A binder for this site on the DUF2513 domain-containing protein from Clostridium perfringens had to cover two kinds of chemistry at once. One stretch of the surface was rich in carboxylates, which are costly to bury without polar partners, while neighbouring loops offered aromatic and aliphatic side chains alongside lysines.

The target sequence was: MRLNLEIIRSIMLSVEENLSINELGNIDPLFPDDIVEYPELKTYPKNEVIFYIKKLIEFNLLVKGKKYINSDCPTVIGITEKGYIFIDKINSNDKWSKFKSYLKKAGTFTFETFIQVAISSMINS

The starting design, a 90-residue helical minibinder, was: MSEEEKWRPIFKLRRLAMEQEEIAEEGGDAEAVIDAFIELLKKLGLPSEERIEEVKKELKEYAEKGELYKAAELMGETIEEAAEELREQQ

Predicted complex (target, then binder):
């Protein structure tokens, strides 16, 4: 399956923008069904956005919250340390273009390989 | 009206459905959550006026029977119906 890297980037940036802390110091959960409607994500197929949210949880870039009866995907209650390091690598158009160019030179376009490149960058940063 | 302002009621409805599921698990004031949910649907005007009244009746019946998980499930279904209508408007 071919990765859509733009969806992955948009999820991480949108989650970072929309996470909030209430007055008790707790994160308000983000519902995947709401995330798919965010401005940066609403133009993508909803099932693909959900698929990538699940993958980002699986590969430890997003923090999984509770799964509610009306959703097949858990809520998102945070961004991991790996997730923030990834965001730092891609949070501008210039950085994003450089990151994509590095991936092309490395020949890495699977989700697992993509994450391993990001982990390697975290080690060398 | 901005896209964020159009969708904010949907996000709030989702949090009410979450609260309803938590009430089903731990107890709480289901009638208050149902009333808030219906009030917000009426302000939104979606899915439709007729559907909102139908949902109100069914939610109150579920709460009266103590079927609080079914109330949460119906809330989720109604939210998706409202979201579909909102998408079709733009």
């Amino acid at each position: 399956m071919r990765l859509n890297l733009e969806i992955i980037r948009s999820i991480m940036l949108s989650v970072e923008e929309n996470l909030s802390i209430n007055e008790l110091g707790n994160i308000d959960p983000l519902f995947p069904d709401d995330i798919v409607e965010y401005p940066e994500l609403k133009t993508y197929p909803k099932n693909e956005v959900i698929f990538y949210i699940k993958k980002l949880i699986e590969f430890n870039l997003l923090v999984k919250g509770k799964k509610y009866i009306n959703s097949d995907c858990p809520t998102v209650i945070g961004i991991t340390e790996k997730g923030y390091i990834f965001i730092d690598k891609i949070n501008s158009n210039d950085k994003w273009s450089k990151f994509k160019s590095y991936l092309k030179k490395a020949g890495t376009f699977t989700f697992e390989t993509f994450i391993q490149v990001a982990i390697s960058s975290m080690i060398n940063s | 009206m901005s896209e964020e302002e159009k969708w904010r009621p949907i996000f709030k409805l989702r949090r009410l459905a979450m609260e309803q599921e938590e009430i089903a698990e731990e107890g709480g004031d289901a009638e208050a959550v149902i009333d808030a949910f219906i009030e917000l649907l009426k302000k939104l005007g979606l899915p439709s006026e007729e559907r909102i009244e139908e949902v109100k009746k069914e939610l109150k019946e579920y709460a009266e029977k103590g079927e609080l998980y079914k109330a949460a499930e119906l809330m989720g279904e109604t939210i998706e119906e409202a979201a579909e209508e909102l998408r079709e408007q733009q």

All structures here were predicted, and every binding outcome was computed from them rather than measured. Each mutant was compared with the parent sequence, meaning the best design up to that point.

The first mutant, Arg87Gln, altered an arginine on binder helix 4 that rested against the target's Glu37 and formed a salt bridge with it, close to the like charge of target Lys46. The predictions suggested that it may render the binder far less potent than the parent sequence. No reliable binding arrangement emerged, and the mutation was dropped. A shorter, neutral glutamine cannot form an ion pair, which probably mattered more than any relief from Lys46.

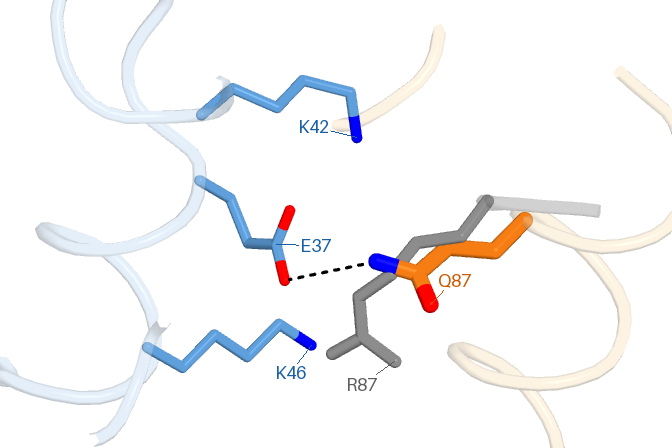
Arg87Gln is shown near target Glu37, Lys42 and Lys46, with the old side chain gray, the new one orange and target residues blue. Each close-up shows one of several predicted models, with close polar atoms joined by dashes; the text follows the consensus of the predictions, so the two can differ.

Phe11Ile replaced a ring on binder helix 1 that lay against target Asp34 and Tyr38. Against the target, this form was predicted to perform better, and it became the parent sequence. Ile11 touched only Asp34. The binder's Trp7 gained a hydrogen bond to Asp34 and its Met18 reached target Pro29, although its Arg15 lost a hydrogen bond to the Pro29 backbone. The smaller side chain may have let its neighbours settle more closely.

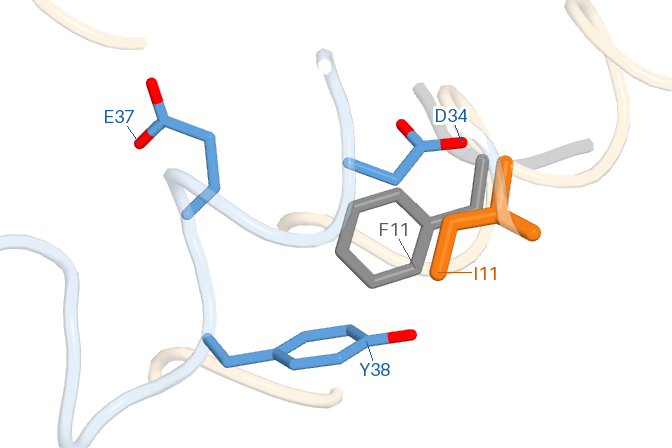
Phe11Ile is shown with target Asp34, Glu37 and Tyr38.

Trp7Lys removed the helix 1 indole that now hydrogen-bonded to target Asp34 and leaned on Glu37. In terms of predicted binding, it made the binder far inferior to the parent sequence and was discarded. The mutant could not be placed on the target with confidence. Lysine might seem a natural partner for acids, but a flexible chain probably could not replace a broad, rigid ring carrying a hydrogen-bond donor.

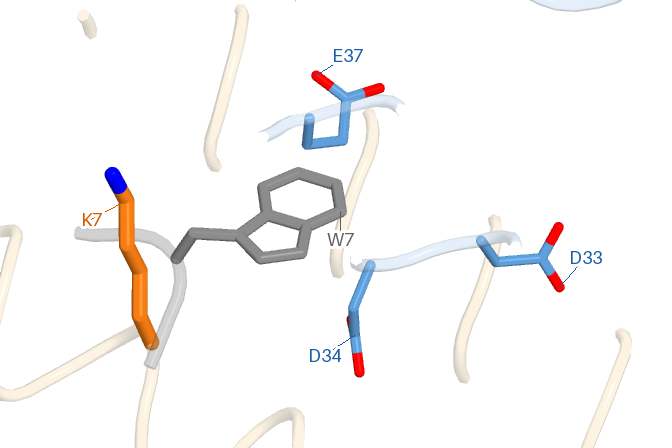
Trp7Lys is shown with target Asp33, Asp34 and Glu37.

Glu73Asp shortened a helix 4 side chain that only grazed target Ile69 and Asn70. The modelled binder was less potent, so the parent sequence stayed. Asp73 brushed the same residues, leaving the contacts no explanation to offer. Aspartate's poorer fit in helices may have contributed.

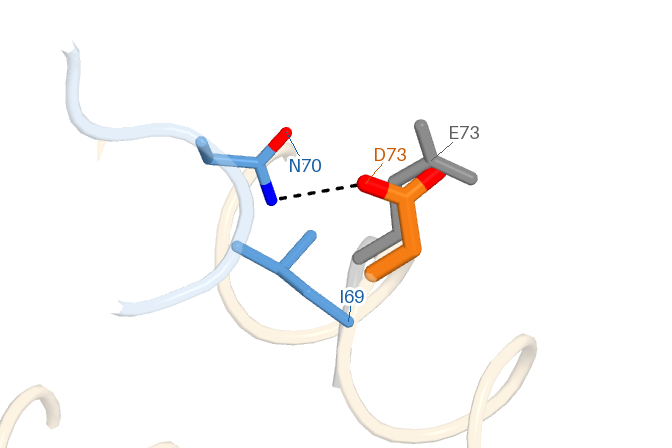
Glu73Asp is shown with target Ile69 and Asn70.

Glu21Ile changed a helix 1 glutamate that lay against target Tyr68 and Ile69 and hydrogen-bonded to the Ile69 backbone. This form was computed to perform far worse than the parent sequence and was set aside. It yielded no dependable pose. Although the neighbouring side chains were hydrophobic, the loop's backbone apparently needed a polar partner, which isoleucine could not supply.

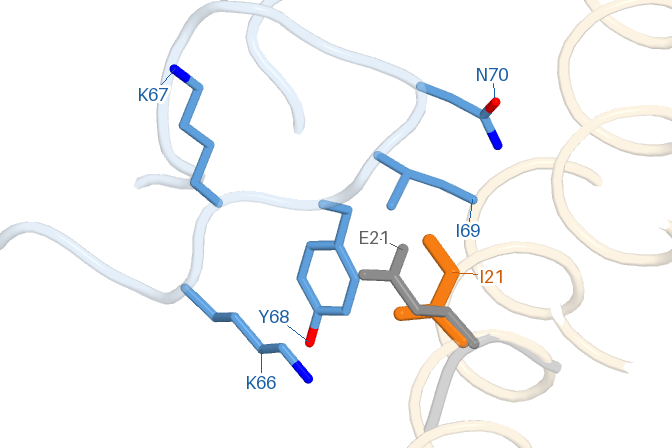
Glu21Ile, laid onto the earlier design's pose, is shown with the target segment from Lys66 to Asn70.

Glu80Thr removed a negative charge on helix 4 that sat near target Asp33. It left the binder on par with the parent sequence in predicted binding and was not kept. Thr80 made no lasting contact with the target. Any repulsion between the acids was presumably weak, or its relief was offset elsewhere.

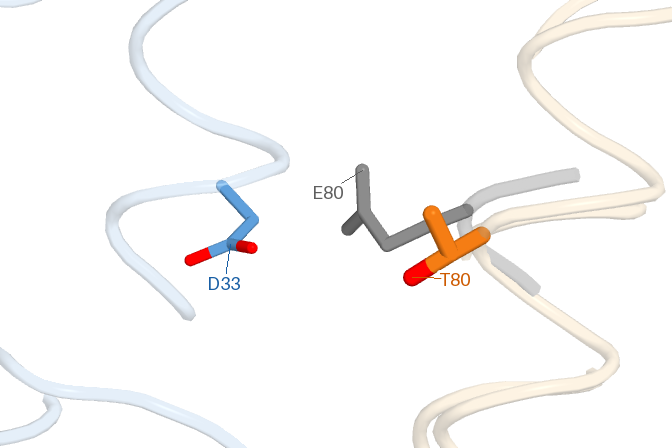
Glu80Thr is shown with target Asp33.

Glu73Lys reversed the charge of the helix 4 residue that skimmed target Ile69 and Asn70. The calculations indicated a more potent binder, and this mutant became the parent sequence. Lys73 touched those residues just as lightly, so direct contacts did not account for the gain. Lysine suits helices better than aspartate does and would temper this binder's excess of negative charge, but such indirect effects remained conjecture.

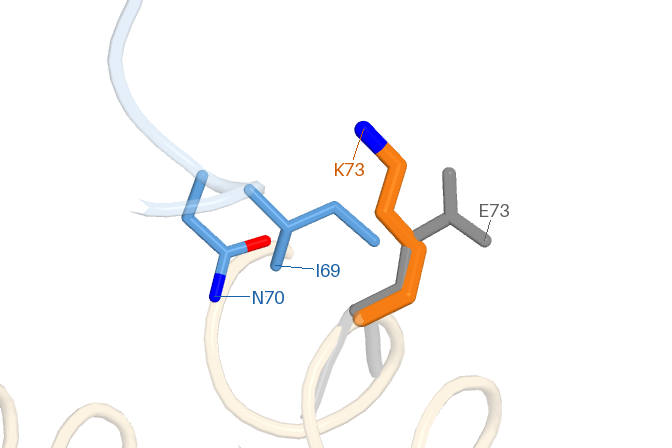
Glu73Lys is shown with target Ile69 and Asn70.

Met18Leu exchanged the helix 1 methionine nestled among target Pro29, Phe31 and Tyr68. Against the target, the leucine form performed far worse in the predictions and was rejected. Leu18 kept Phe31 and Tyr68 but lost Pro29, and the binder's Glu22 lost its packing and hydrogen bond with Tyr68. New contacts from binder Arg15 to target Phe31 and from binder Tyr69 to target Ile69 did not compensate. Shorter, branched leucine probably could not follow the contour that methionine filled.

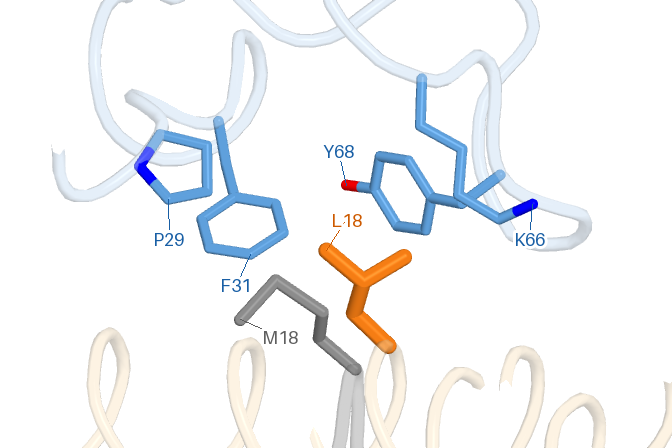
Met18Leu is shown with target Pro29, Phe31, Lys66 and Tyr68.

Gly76Ala added a methyl group where helix 4 passed target Asn70 with only a glancing contact. It made the binder inferior to the parent sequence in computed binding, so glycine stayed. Ala76 pressed against Asn70 and binder Lys73 settled onto target Ile69, but the backbone hydrogen bond from binder Ala72 to Asn70 disappeared. Even a methyl group may have crowded Asn70 out of position.

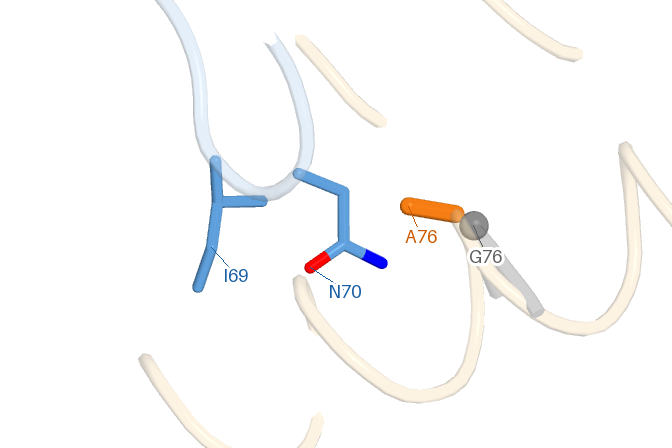
Gly76Ala is shown with target Ile69 and Asn70.

Met18Arg put a charge in place of the methionine that spanned target Pro29, Phe31 and Tyr68. The binder was predicted to be far less potent, and the parent sequence was retained. Arg18 kept the aromatic contacts and formed a salt bridge with target Asp33, but it lost Pro29 and the pose shifted. Binder Glu3 parted from target Lys42, and binder Trp7 from Asp34 and Glu37. The new ion pair seemed a poor trade for the original fit.

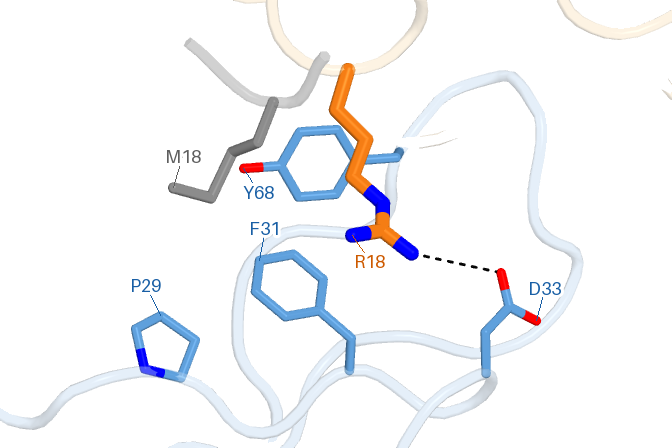
Met18Arg is shown with target Pro29, Phe31, Asp33 and Tyr68.

Glu21Phe swapped the glutamate that met target Tyr68 and the Ile69 backbone for an aromatic ring. In the models this form performed far worse than the parent sequence and was abandoned. As with isoleucine, no convincing complex was found. Neither side chain could hydrogen-bond to the loop, suggesting that hydrophobic surface was no substitute for that bond.

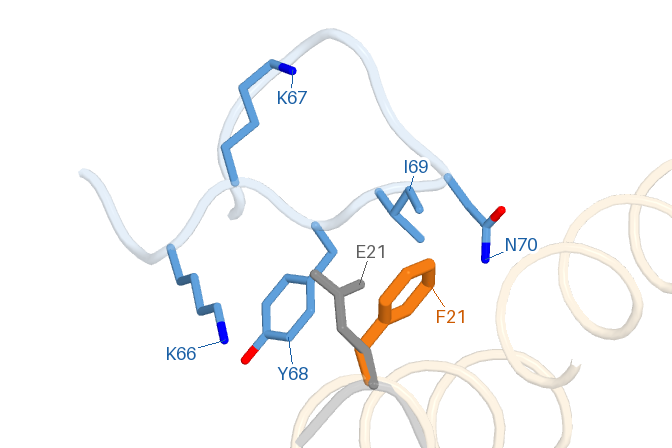
Glu21Phe, laid onto the earlier design's pose, is shown with the target segment from Lys66 to Asn70.

Gln90Glu changed the binder's C-terminal residue, which had no persistent contact with the target. Predicted binding was on par with the parent sequence, and the mutation was not adopted. Glu90 likewise found no steady partner, so the added charge probably stayed in solvent.

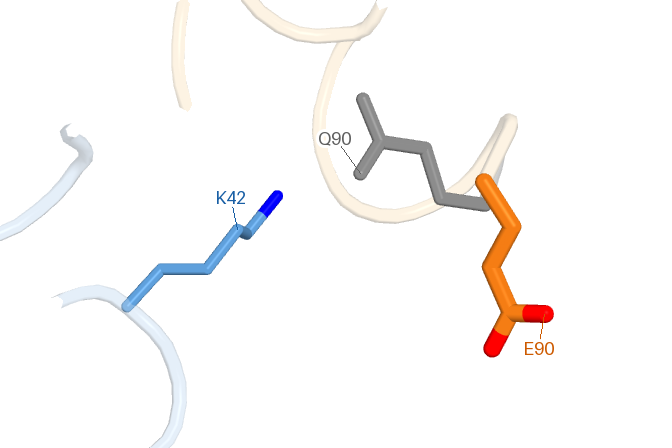
Gln90Glu is shown with target Lys42.

Arg87Tyr replaced the arginine that paired with target Glu37 near Lys46. It was expected to render the binder far less potent, and the parent sequence stood. Tyr87 made no stable contact and the binder shifted. Its Arg15 picked up target Phe31 and Asp34 and its Glu21 paired with Lys66, while its Glu3 and Trp7 lost their partners. Together with the glutamine result, this suggested that the salt bridge to Glu37 anchored that end of the interface.

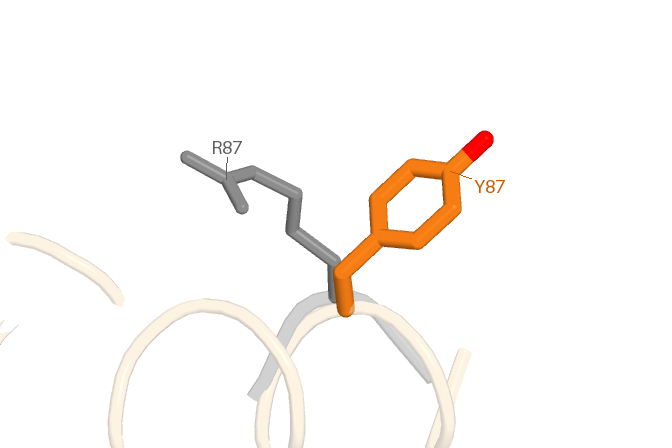
Arg87Tyr is shown with the old binder laid onto the new pose and no target residue near enough to be drawn.

Glu3His altered a residue near the start of helix 1 that formed a salt bridge with target Lys42. Against the target, this form was predicted to perform better, and it became the parent sequence. His3 gave up the ion pair but packed against both Lys42 and Glu37 and hydrogen-bonded to Glu37. An exposed salt bridge is often worth little, and a compact polar ring engaging both residues may have been worth more.

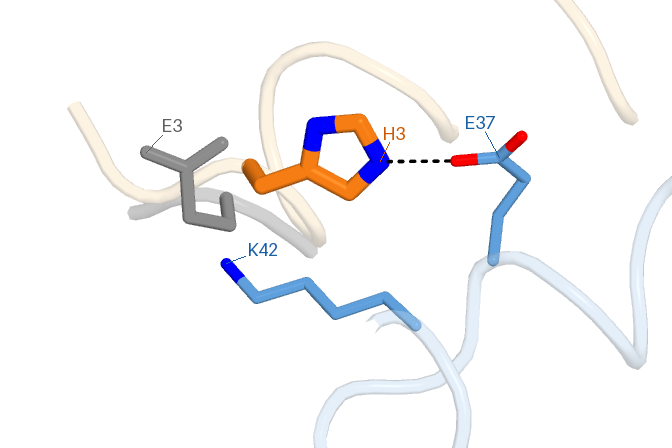
Glu3His is shown with target Glu37 and Lys42.

Met18Tyr introduced a bulky ring where methionine contacted target Pro29, Phe31 and Tyr68. In modelled binding it made the binder far inferior to the parent sequence and was not carried forward. Tyr18 touched Phe31 and Tyr68 and hydrogen-bonded to target Asp33, and binder Glu80 no longer lay near that acid. Like leucine and arginine, however, tyrosine missed Pro29, pointing again to a need for methionine's slender, flexible, nonpolar shape.

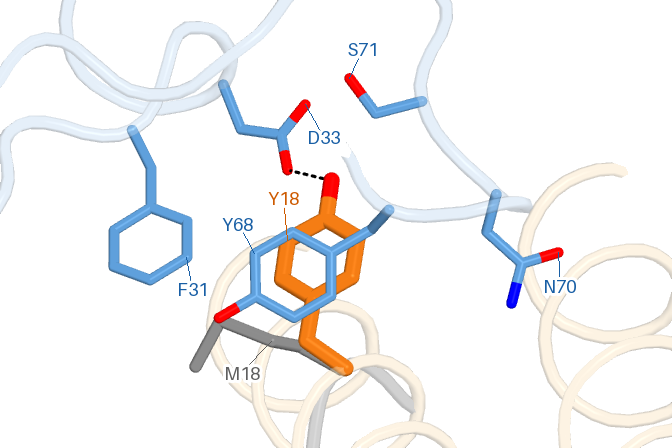
Met18Tyr is shown with the old binder laid onto the new pose, beside target Phe31, Asp33, Tyr68, Asn70 and Ser71.

Trp7His put a smaller ring in place of the indole that engaged target Asp34 and Glu37. The predicted result was a far less potent binder, so tryptophan stayed. His7 still lay against Glu37 but made no hydrogen bond to Asp34. Binder His3 gained contact with target Pro39 while losing its hydrogen bond to Glu37. Histidine, like lysine, probably lacked the indole's combination of breadth and a well-placed donor.

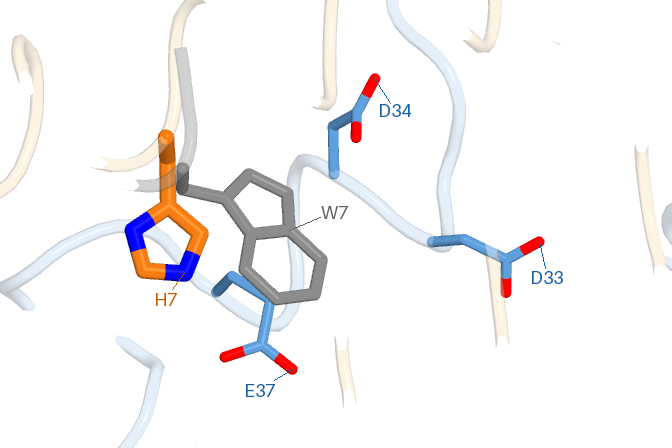
Trp7His is shown with target Asp33, Asp34 and Glu37.

The best design overall was Glu3His+Phe11Ile+Glu73Lys, which had a confidently modelled interface and was predicted to bind far better than the starting design.

Its sequence was: MSHEEKWRPIIKLRRLAMEQEEIAEEGGDAEAVIDAFIELLKKLGLPSEERIEEVKKELKEYAEKGELYKAAKLMGETIEEAAEELREQQ

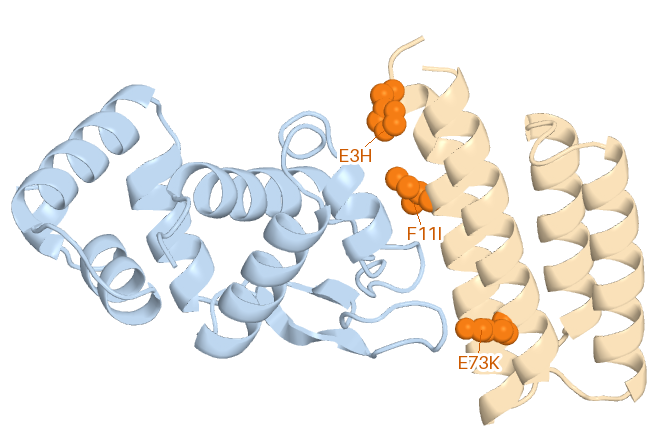
The whole final complex is shown with the target pale blue, the binder pale orange and the side chains that differ from the start as orange spheres.

On the target's acidic face, the predictions favored binder Arg87 paired with Glu37, the full indole of Trp7 across Asp34 and Glu37, a polar ring at His3, and isoleucine over phenylalanine at position 11. Binder Arg14 also formed salt bridges with target Asp33 and Asp34, and Arg15 with Asp28, though neither arginine was varied.

Along the target's loops, the models favored binder Met18 among Pro29, Phe31 and Tyr68, and Glu21 as a hydrogen-bond partner for the Ile69 backbone. They were flanked by the untested binder residues Glu22, on target Tyr68, and Glu25, on Lys66. Glycine at binder position 76 seemed to leave room for Ala72 to bond to target Asn70. Lysine was preferred to either acid at binder position 73, while the changes at 80 and 90 made little difference.

The predictions argued against neutralizing binder Arg87, shrinking Trp7, making Glu21 hydrophobic, enlarging Gly76, or exchanging Met18 for a branched, charged or aromatic residue, even when the replacement gained a polar contact of its own.